Q: What surface does this minibinder cover?

A: A patch of helices, a strand and loops, including the C-terminal tail, on Tenacibaculum immunity protein 51 of a polymorphic toxin system. All structures and outcomes here are computed, with no experimental confirmation.

Q: The target is: MQTKRFFLQLVCVLSLTLFSLQNTFAQVEKLQTAISDTSVPFQGKLQQENGKYRYDYHDVYQSDSLAKDLQASGYHGGGPSWLGIIYGAFKLCDNNLIDEIEMKVDVTGVTFWSANKEDLDKIGRIVSTIKTNDELLQLAIDKANELGIMQ

The starting binder is: MNDKGINYSDEAIETGKKVAKILLKYADDPEGAEKVLLQHRDEFLEFFSEPKNGRLVLKIIARTKNVSEETKEKAEPLLINAPIFFYRLSQ

Take residues as the binder's unless marked as target. In helix 4, E76 grazes target H76 and V107, while N81 hydrogen-bonds to the target V105 backbone. Are E76R and N81Y likely to reinforce binding?

A: No, they are predicted to undermine it greatly. No reliable pose emerges, so contacts cannot explain why.

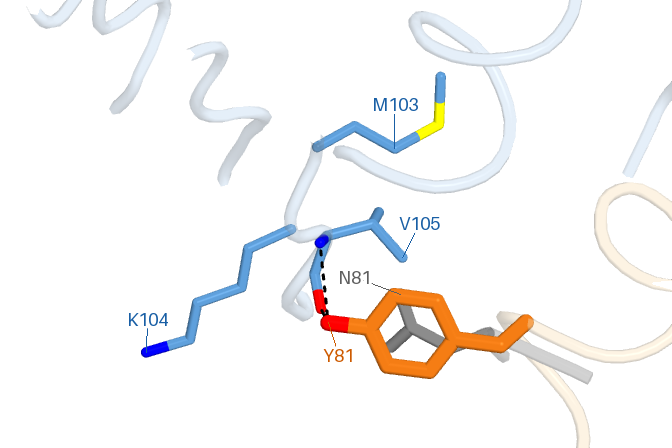
N81Y beside target M103, K104 and V105, with the old side chain gray, the new orange and target residues blue. Dashes in these pictures mark polar contacts in a single prediction; some don't hold up in repeat predictions, and the text doesn't count them.

Q: I80 touches target P80, V105 and V107, and P83 meets target Q151. Briefly: I80T with P83H, and binding?

A: Little predicted effect. T80 hydrogen-bonds to target Q151 and H83 to the target G148 backbone, perhaps only repaying the cost of burying polar groups. The starting design stays.

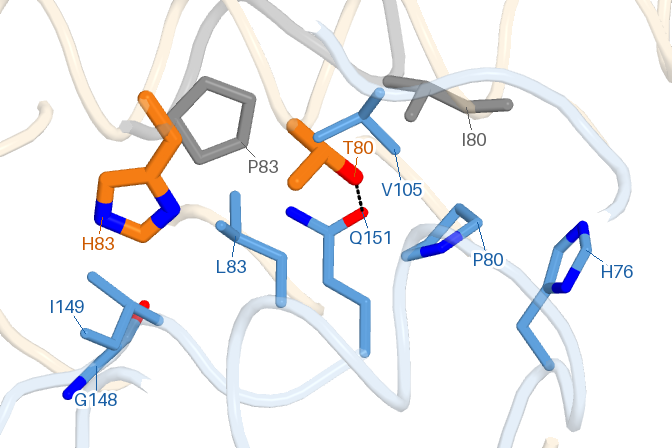
I80T and P83H with target V105, G148 and Q151.

Q: Next to P83, I84 lies against target L83, Y87 and I149. Are P83A and I84V bad news?

A: No, good news: predicted binding rises sharply, making this the best design so far. A83 skims target G148 and I149, while V84 keeps target Y87 and I149. Smaller side chains, or losing a proline, may let the helix settle better, though neither substitution is tested alone.

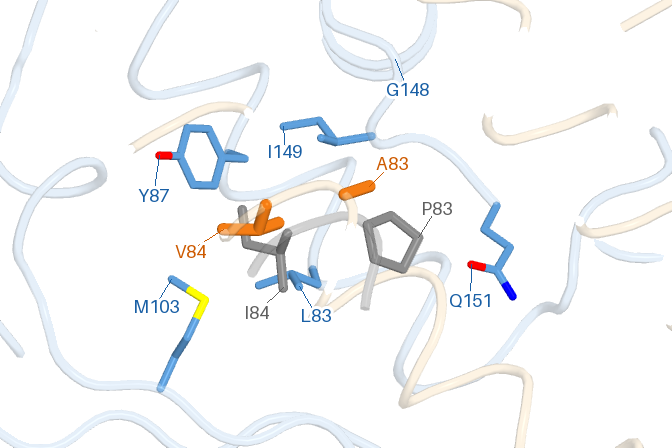
P83A and I84V with target Y87, G148 and I149.

Q: I80 now sits among target P80, L83, V105, I149 and Q151; binder Y87 touches target Y87 and L147. Would I80S with Y87D outcompete the best design so far?

A: No, it is predicted to lose. S80 hydrogen-bonds to target Q151 and D87 to target Y87, which loses its bond to R88. A carboxylate may suit this largely hydrophobic patch poorly.

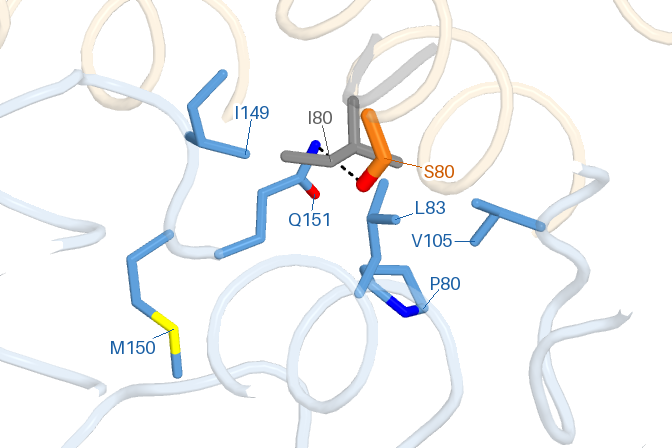
I80S with target P80, V105 and Q151.

Q: L79 rests on target Q151, and A83 only skims the target's tail. How does binding shift, if at all, with L79G and A83F?

A: It shifts far downward in the prediction. G79 has no lasting contact, and F83 meets target I149. Glycine may loosen the helix, or the ring may crowd the tail.

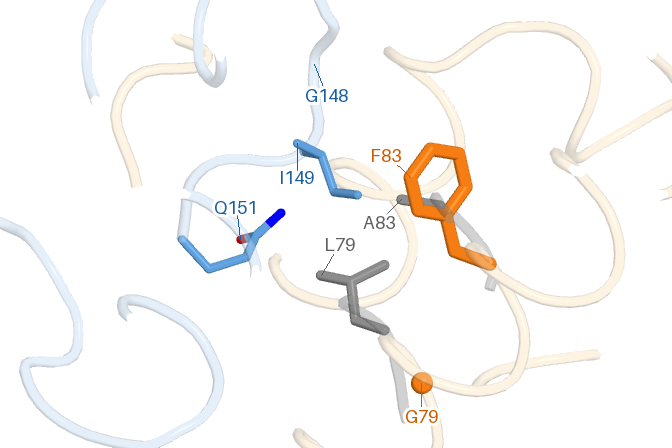
L79G and A83F with target G148, I149 and Q151.

Q: M1, in a loop, brushes target S73, Y75 and N145; R55, in helix 3, brushes target G74, Y75 and M150. How would you categorise M1Y with R55I?

A: As strongly affinity-reducing, by prediction. Both new residues hardly reach the target, so the contacts leave this unexplained.

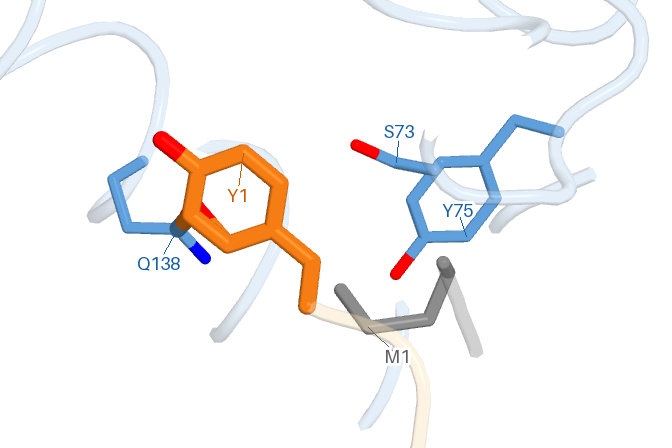
M1Y near target S73 and Y75, with the old binder overlaid on the new pose.

Q: G54, in helix 3, has no stable contact, and I80 still occupies its mostly hydrophobic site. Are G54L and I80S likely to reinforce binding?

A: Yes, it is predicted to be reinforced, and both carry forward. L54 reaches target I149, M150 and Q151, while S80 hydrogen-bonds to that glutamine. Leucine plausibly helps by covering the tail and favoring a helix, though this round does not isolate it.

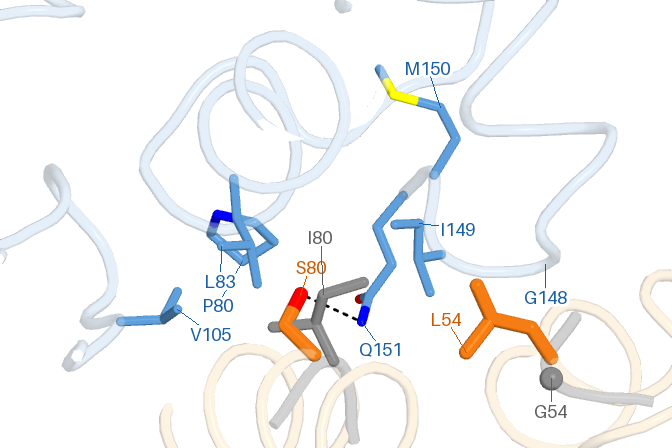
G54L and I80S with target V105, I149, M150 and Q151.

Q: P77 lies along target V105, D106 and V107; V84 nestles among target L83, Y87, M103 and I149. In brief, what do P77T and V84S do?

A: They severely impair predicted binding, leaving no trustworthy pose. A likely cause is serine's hydroxyl entering a hydrophobic pocket, although losing the proline may contribute.

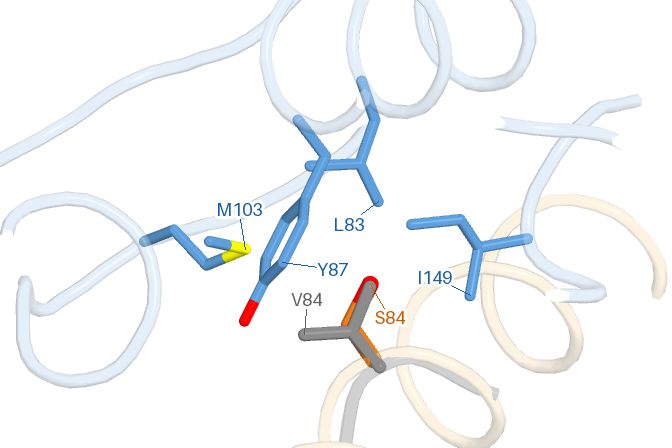
V84S overlaid on the earlier pose, with target L83, Y87, M103 and I149.

Q: P51, in helix 3, touches target E146, and binder Y87 still meets target Y87 and L147. Are P51Q and Y87L bad news?

A: No, the predicted news is neutral, and neither is kept. Q51 and L87 retain those partners, and L87 adds target I149. Position 87 seems to need hydrophobic bulk more than a ring.

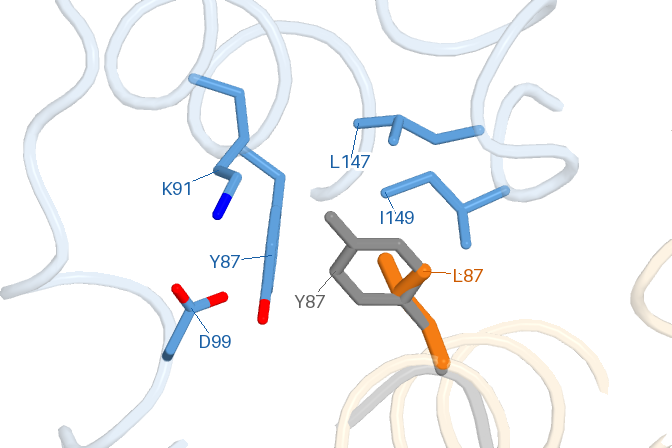
Y87L with target Y87, L147 and I149.

Q: E76 hydrogen-bonds to target H76, and P77 lies on the target's strand. Would E76Y with P77R outcompete the best design so far?

A: No, it is expected to lose heavily. Y76 touches target H76 without that bond, and R77 keeps proline's partners. S80, N81 and V84 each lose contact with part of the target, suggesting that the larger residues displace helix 4.

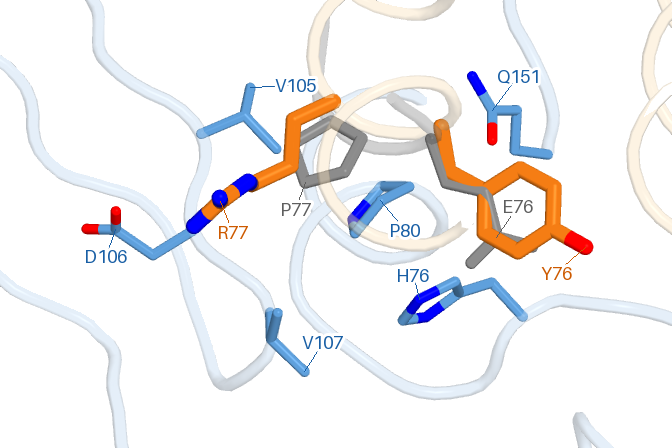
E76Y and P77R with target H76, D106 and V107.

Q: One turn from P77 and its strand contacts, S80 touches target P80 and V105 and bonds to target Q151. Do P77A and S80A shift binding?

A: Predicted binding hardly shifts, so neither is adopted. A77 retains target D106 and V107, and A80 bonds to target Q151 through its own backbone. Serine's hydroxyl therefore looks dispensable.

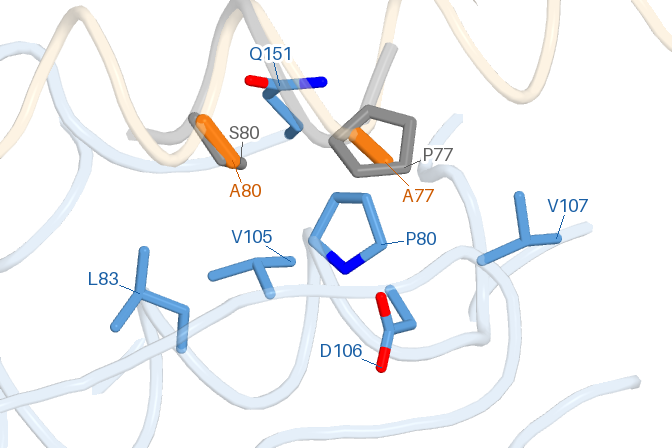
P77A and S80A with target V105, D106, V107 and Q151.

Q: L54 covers the target's tail, and P77 spans target V105 to V107. Which category fits L54G with P77A?

A: Affinity-reducing, as computed. G54 merely grazes target Q151, S80 loses its bond there, and A77 keeps only target D106. Since P77A is tolerated alongside S80A, losing leucine is the likelier cause.

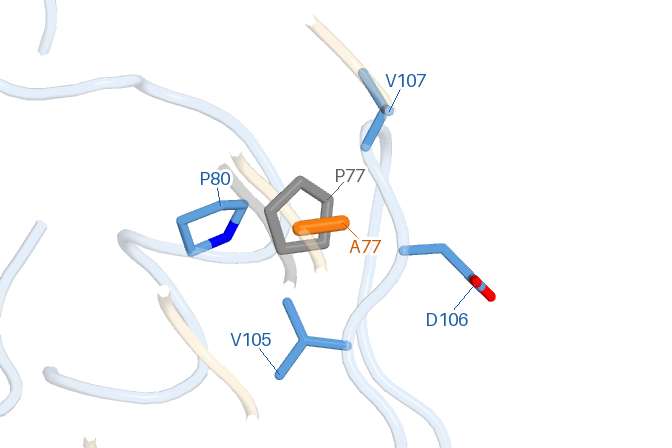
P77A with target V105, D106 and V107.

Q: A83 skims target G148 and I149, and V84 fills its hydrophobic pocket. Are A83Y and V84I likely to strengthen the interaction?

A: No, it is predicted to weaken greatly. Y83 hydrogen-bonds to the target L147 backbone, but I84 loses target I149, and P51, L54 and L79 lose contacts around the tail. The added bulk may push the partners apart.

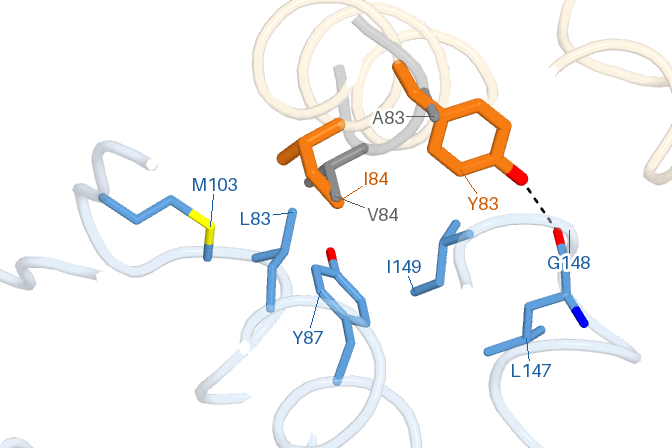
A83Y and V84I with target M103, L147 and I149.

Q: L79 touches target Q151; R88 hydrogen-bonds to target Y87 and the backbones of target I98, D99 and I101. Briefly: L79R with R88V?

A: Predicted binding is badly impaired, with no dependable pose. Valine cannot replace arginine's hydrogen bonds, a plausible cause, though L79R may share the blame.

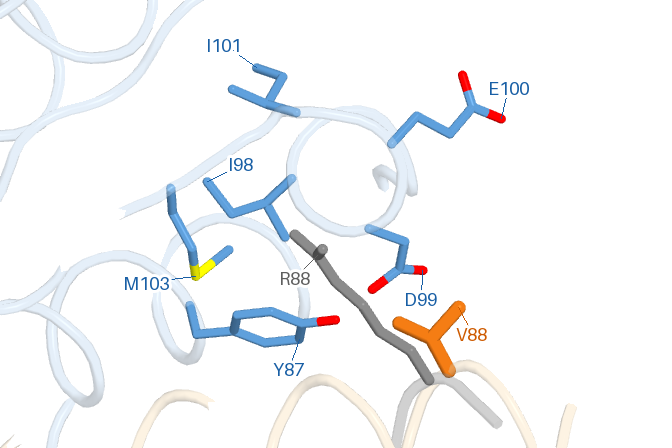
R88V with target Y87, I98, D99 and I101.

Q: E73 just reaches target V107, and R88 holds that same network. Are E73S and R88E bad news?

A: Yes, predicted binding suffers greatly, and the binder's placement is uncertain. Glutamate cannot donate hydrogen bonds to backbone carbonyls and may be repelled by target D99 and E100, making R88E the likelier cause.

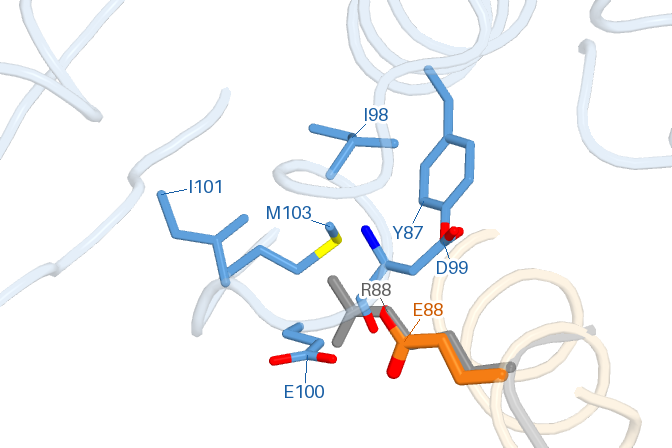
R88E overlaid on the earlier pose, with target Y87, D99 and E100.

Q: Which design is best overall?

A: The one carrying G54L, I80S, P83A and I84V, predicted to bind far better than the start, with a confidently modelled interface: MNDKGINYSDEAIETGKKVAKILLKYADDPEGAEKVLLQHRDEFLEFFSEPKNLRLVLKIIARTKNVSEETKEKAEPLLSNAAVFFYRLSQ

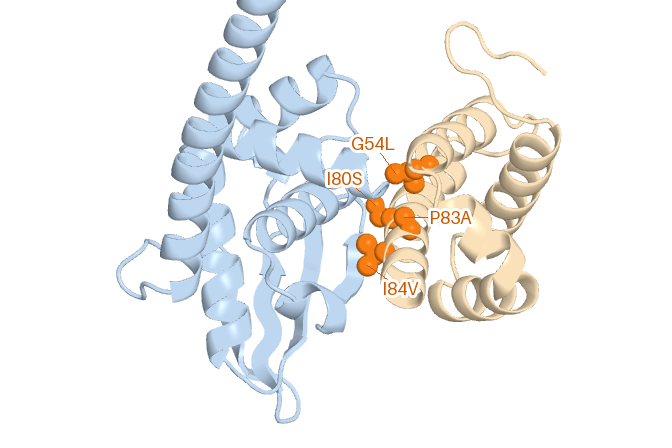
The final complex, with the target pale blue, the binder pale orange and changed side chains as orange spheres.

Q: What does this target want from a binder?

A: The predictions favor a close-fitting helix 4, supported by leucine at 54 against the target's tail. They favor valine at 84 in the hydrophobic pocket, alanine at 83, tyrosine or leucine at 87, and arginine at 88 to bond with the target's backbone. Small residues suit 77 and 80, while E76 meets target H76 and L79 meets target Q151.

Substitutions come in pairs here, so individual roles remain inferences. The predictions argue against replacing A83 with an aromatic residue, enlarging 76 and 77 together, making 84 polar, putting acids at 87 or 88, or giving up L54, L79 or R88. A new hydrogen bond alone does not ensure better predicted binding.